Designing a Minibinder for a DUF7674 Family Protein

The target is a DUF7674 family protein from Burkholderiales.

Target sequence: MPKRDRSQLLRELKAAFPEITSQLNAEQGLLHFEVDVFRRFAQRAIFDGERDTAVQCFSLAATYLTEGNSAVRDAIDVSFIEPMEFGSPPNERRWAWEALPEVLKNAYVAFHRKSAV

Starting binder sequence: MIDLENLSNPEVAEALQQEIIELFQDILDSRSSKSPPRSKLRRRLLSLWEEFRDAEAVSDEDTKREMYQTIVDSLAEVQEEFEELQ

All structures and changes in binding described here come from computation rather than measurement.

The first trial makes the edit L46I in the binder's second helix, where the leucine rests against the target's F33 and D36. The modeled complex suggests that binding is essentially unchanged, and the starting design stays. Isoleucine meets the same residues, so rearranging a hydrocarbon side chain without enlarging it seems to matter little here.

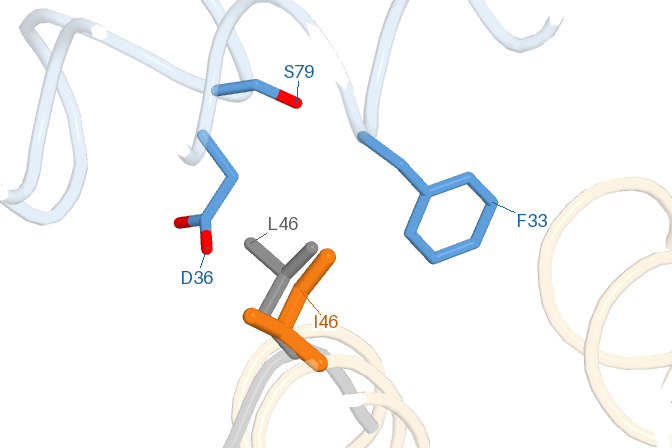
The L46I edit beside the target's F33, D36 and S79, with the old side chain in gray, the new one in orange and target residues in blue. Here and below, any dashes link polar atoms that lie close in one sampled model; the text counts only contacts that most of the models share.

The second trial combines L46F with L28M, which replaces a first-helix leucine lying against the target's H32. The binder is predicted to outperform the starting design, and both edits are carried forward. M28 keeps H32 and reaches the target's V78, while F46 adds H32 and S79 to the leucine's partners. The longer chain and broader ring probably cover this surface more fully, although neither edit can be credited alone.

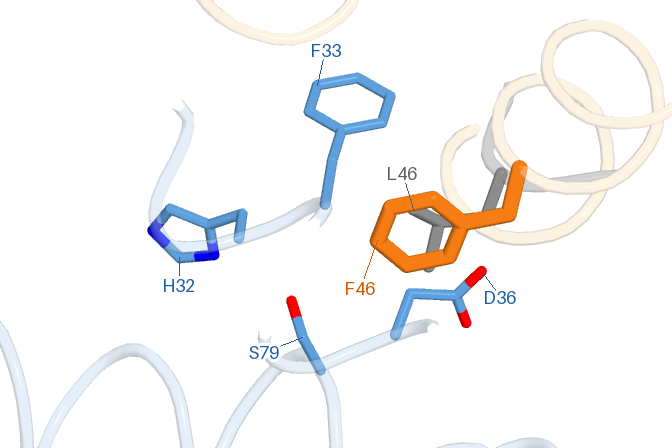
The L46F edit with the target's H32, F33, D36 and S79.

The third trial, P36R, replaces a proline that leans on the target's F111 at the start of the second helix. Applied to the best design so far, the edit is predicted to be neutral and is not kept. Arginine also lies against F111, and the binder's R43 gains a salt bridge to the target's E85. The added charge at position 36 finds no steady partner, which may explain the lack of benefit.

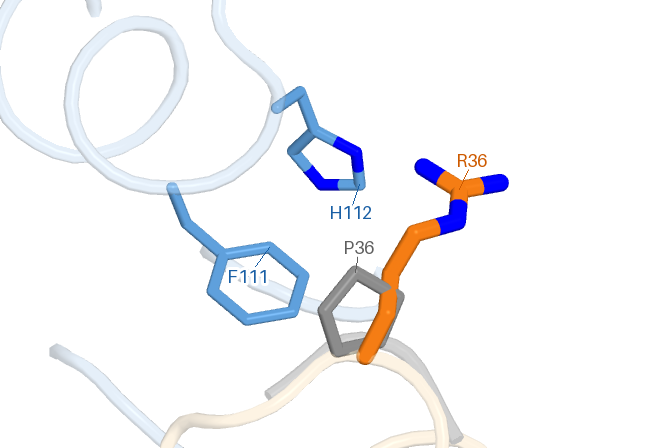
The P36R edit with the target's F111 and H112.

The fourth trial makes R53H farther along that helix, where arginine forms a salt bridge with the target's E27 and a hydrogen bond to the backbone of A26. Once histidine is introduced, the predicted binding is neither tighter nor weaker, so R53 stays. Histidine sits against E27 and hydrogen-bonds to it, apparently an adequate substitute for the arginine's interactions.

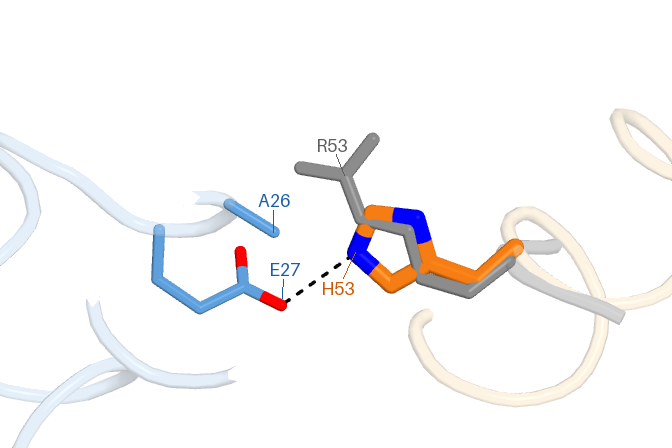
The R53H edit with the target's A26 and E27.

The fifth trial, F24G, removes a first-helix ring that nestles against the target's H32 and F33. The model suggests much looser binding, and the edit is discarded. Glycine makes no lasting contact, while the binder's M28 loses the target's V78 and its W49 loses L30. The missing ring likely leaves a gap among the aromatic residues, and glycine may also destabilize the helix.

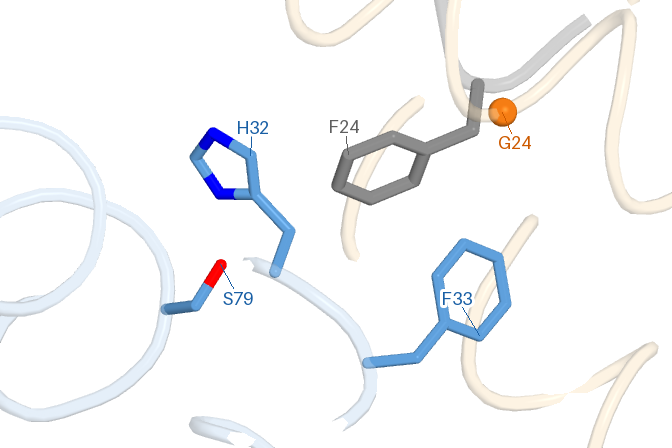
The F24G edit with the target's H32, F33 and S79.

The sixth trial tests R42K in the second helix, where arginine lies along the target's V78 and forms a salt bridge with E82. The variant is predicted to fall far short of the best design so far and is dropped. Lysine keeps the salt bridge and hydrogen-bonds to the V78 backbone, but no longer packs against that residue. The binder's S39 and F46 also lose contact with the target's F111 and H32, respectively. Charge alone thus appears insufficient, and arginine's longer reach and flat end may help seat the helix.

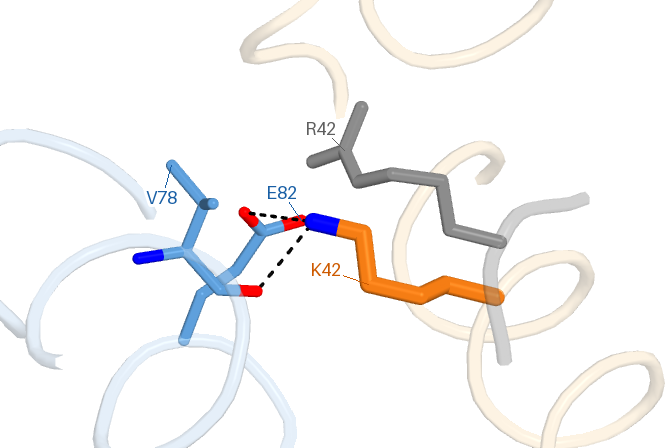
The R42K edit with the target's V78 and E82.

The seventh trial pairs K34W with P36L. In the loop between the binder's helices, K34 forms a salt bridge with the target's D77 and touches V78 and F111, while P36 also meets F111. Together the edits are predicted to disfavor binding, and neither is kept. Tryptophan finds no stable partner, and leucine only grazes the target's F111 and S115. Losing the lysine's interactions is a plausible cause, though the leucine may contribute.

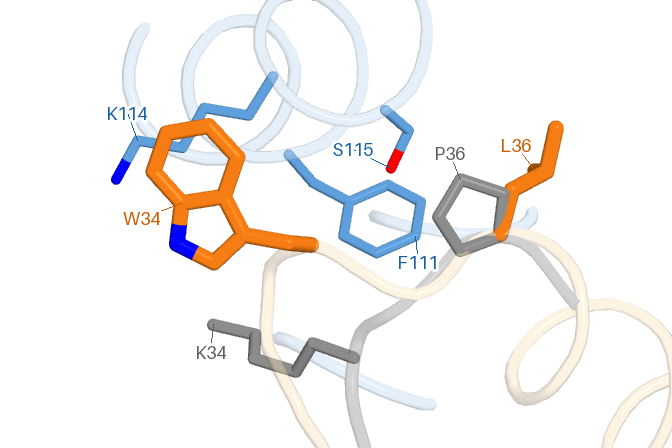
The K34W and P36L edits with the target's F111, K114 and S115, shown with the old binder laid onto the new pose.

The eighth trial makes S39Y and R43Q in the second helix. The serine hydrogen-bonds to the target's E82 and touches F111, and the arginine rests on P83. With both edits, the binder is expected to be much weaker, so they are set aside. Tyrosine lies against E82 and F111 without the hydrogen bond, glutamine still meets P83, and the binder's F46 loses the target's H32. The bulky ring may displace the helix, but removing a positive charge near an acidic surface could also be costly.

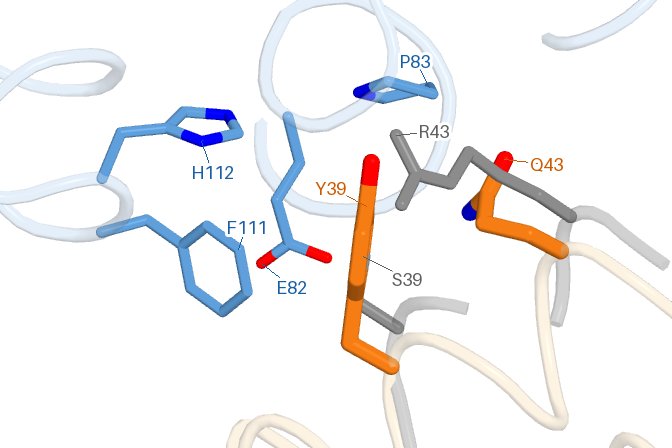
The S39Y and R43Q edits with the target's E82, P83, F111 and H112.

The ninth trial, F46W, enlarges the binder's ring that contacts the target's H32, F33, D36 and S79. The modeled complex points to far looser binding, and phenylalanine stays. Tryptophan retains the other partners but loses S79, suggesting that its fused rings cannot settle into the same space.

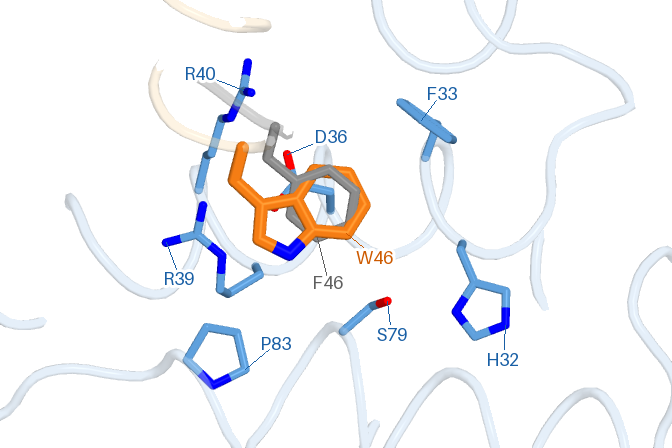
The F46W edit with the target's H32, F33, D36, R39, R40, S79 and P83.

The tenth trial replaces the same phenylalanine with a smaller, polar ring through F46H. In the prediction, this binder underperforms the best design so far and is not retained. Histidine still lies against the target's H32, F33 and D36, and now hydrogen-bonds to S79. That bond probably fails to repay the loss of nonpolar surface and the cost of taking a polar group out of water.

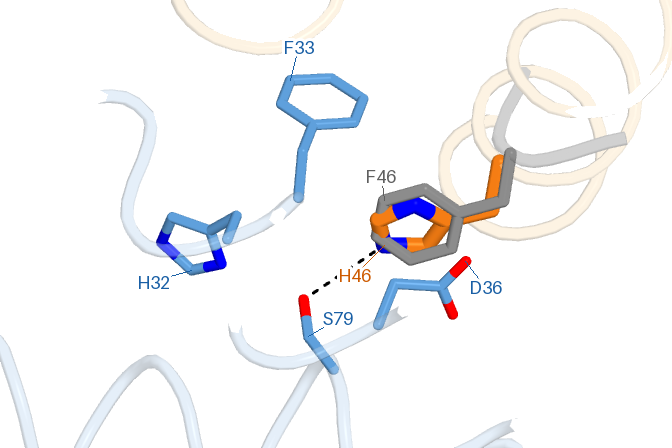
The F46H edit with the target's H32, F33, D36 and S79.

The eleventh trial, S35W, changes a loop serine that only brushes the target's F111. The edit is predicted to disfavor binding strongly and is discarded. Tryptophan makes no steady contact with the target. The contacts do not explain so large a loss, although the bulky residue might alter the loop's shape.

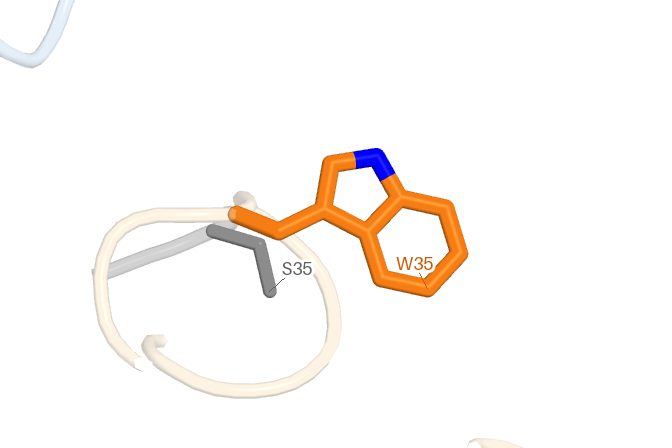
The S35W edit, with no target residue close enough to be drawn.

The twelfth trial makes K34R, replacing the loop lysine that pairs with the target's D77 and touches V78 and F111. With arginine in place, the binder is predicted to bind more tightly and becomes the best design so far. R34 keeps D77 and V78 and adds a salt bridge to the target's E82. Its broad, charged guanidinium group seems able to engage both acidic residues where lysine's compact amine does not.

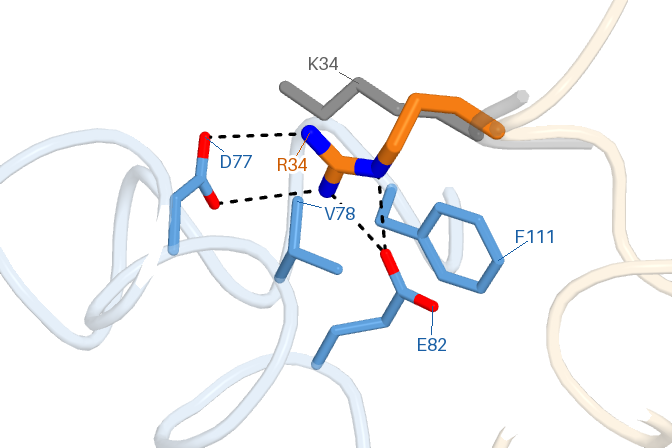
The K34R edit with the target's D77, V78, E82 and F111.

The thirteenth trial, K40D, reverses the charge of a second-helix residue that has no regular partner on the target. The model suggests no real change in binding, and the lysine stays. Aspartate likewise makes no lasting contact, so charge probably matters little at this position.

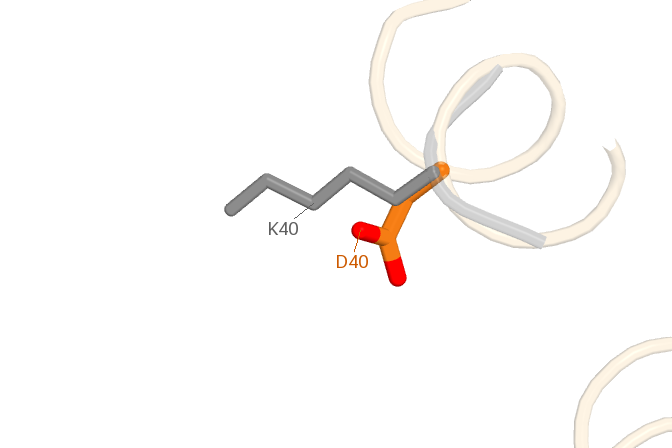
The K40D edit, with no target residue close enough to be drawn.

The fourteenth trial combines P36A with F46Y. The binder's proline now only skims the target's F111, while its phenylalanine contacts H32, F33, D36 and S79. The variant is predicted to do worse than the best design so far, and both edits are dropped. Alanine remains marginal at F111, and tyrosine gains a hydrogen bond to S79 but loses H32. As with histidine, a polar ring may suit this site poorly, although an effect of the alanine cannot be excluded.

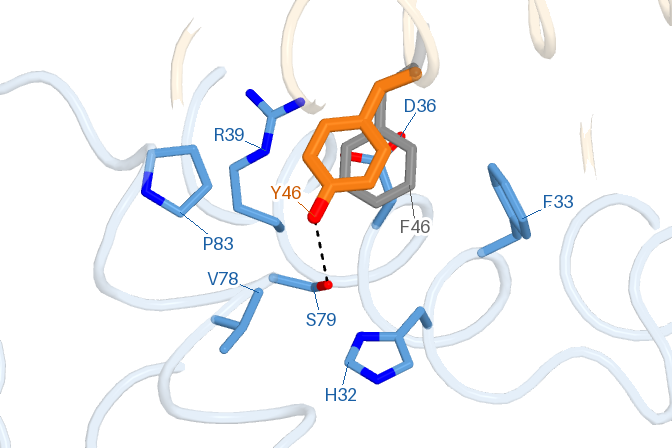
The F46Y edit with the target's H32, F33, D36, R39, V78, S79 and P83.

The fifteenth trial tests S39P, returning to the binder's serine that hydrogen-bonds to the target's E82 and touches F111. On its own, this edit is predicted to be highly unfavorable, and it is not kept. Proline preserves the F111 contact but cannot donate a hydrogen bond. The tyrosine variant also lacks this bond, which suggests that it matters, though proline may additionally strain the backbone.

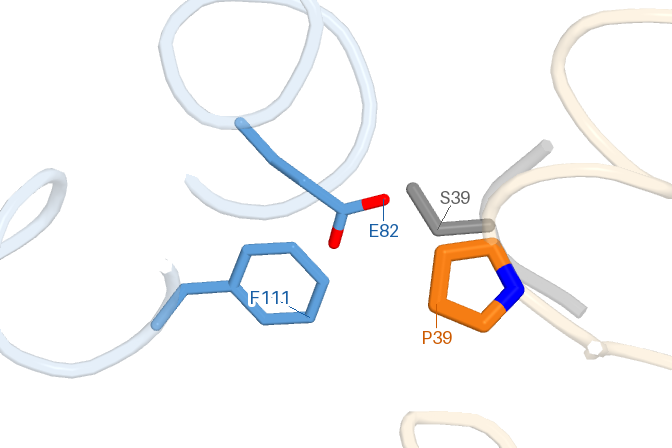
The S39P edit with the target's E82 and F111.

The sixteenth trial pairs I21R with R34L. The first-helix isoleucine rests on the target's L30, and the loop arginine bridges D77 and E82 while touching V78. Once both edits are introduced, predicted binding becomes much weaker, and they are discarded. R21 still meets L30, whereas L34 touches only F111. The lost salt bridges are a likely cause, consistent with the tryptophan variant at position 34, but placing a charge against the nonpolar L30 may also hurt.

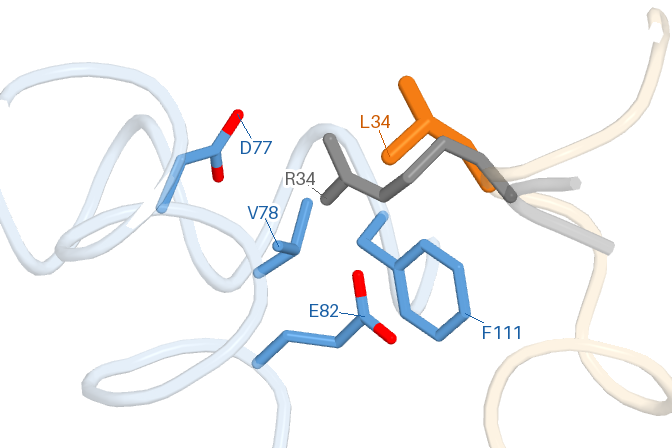
The R34L edit with the target's D77, V78, E82 and F111.

The seventeenth trial, W49M, replaces a second-helix tryptophan that lies against the target's E27, L30 and F33 and hydrogen-bonds to E27. The modeled complex suggests tighter binding, and the edit is carried forward. Methionine touches only F33, while the binder's R53 now also rests against the target's A26. The contacts do not readily explain the gain, though a slimmer, flexible side chain may let the helix settle more comfortably.

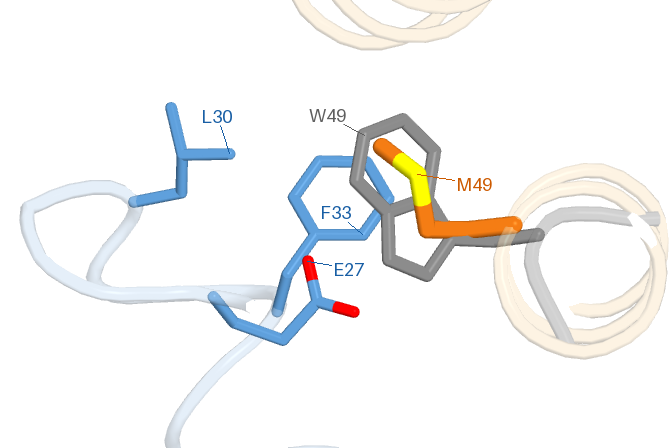
The W49M edit with the target's E27, L30 and F33.

The best design overall carries L28M, K34R, L46F and W49M. Its interface is modeled with confidence, and it is predicted to bind far better than the starting design.

Final binder sequence: MIDLENLSNPEVAEALQQEIIELFQDIMDSRSSRSPPRSKLRRRLFSLMEEFRDAEAVSDEDTKREMYQTIVDSLAEVQEEFEELQ

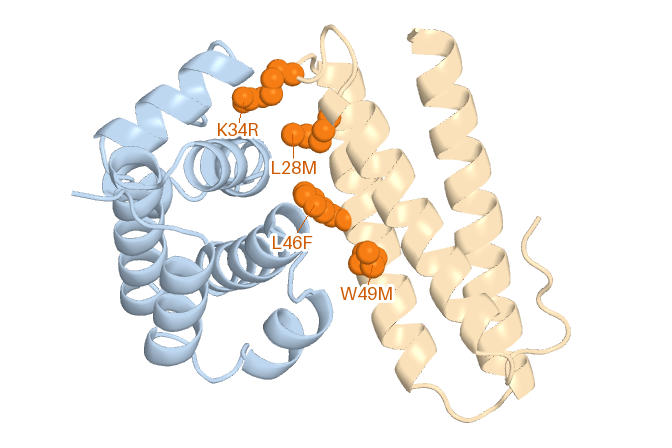
The final complex, with the target in pale blue, the binder in pale orange and the side chains that differ from the start as orange spheres.

Around the target's H32 and F33, the predictions favor well-fitted nonpolar side chains: phenylalanine at binder position 24, methionine at 49, and the jointly introduced methionine at 28 and phenylalanine at 46. The binder's I20 and I21 extend this surface over the target's F33 and L30. Removing the ring at 24 is disfavored, as is a larger or more polar ring at 46, even one that gains a hydrogen bond.

At the target's acidic D77 and E82, the predictions favor arginine over lysine at binder positions 34 and 42, together with a small hydrogen-bond donor, serine, at 39. They argue against proline at 39, tryptophan at 35, and combinations that put a hydrophobic residue at 34 or a bulky one at 39. The binder's R43, E50 and R53 complete the interface against the target's P83, R40 and E27, respectively, while positions 36, 40 and 53 appear to tolerate the single edits tried there.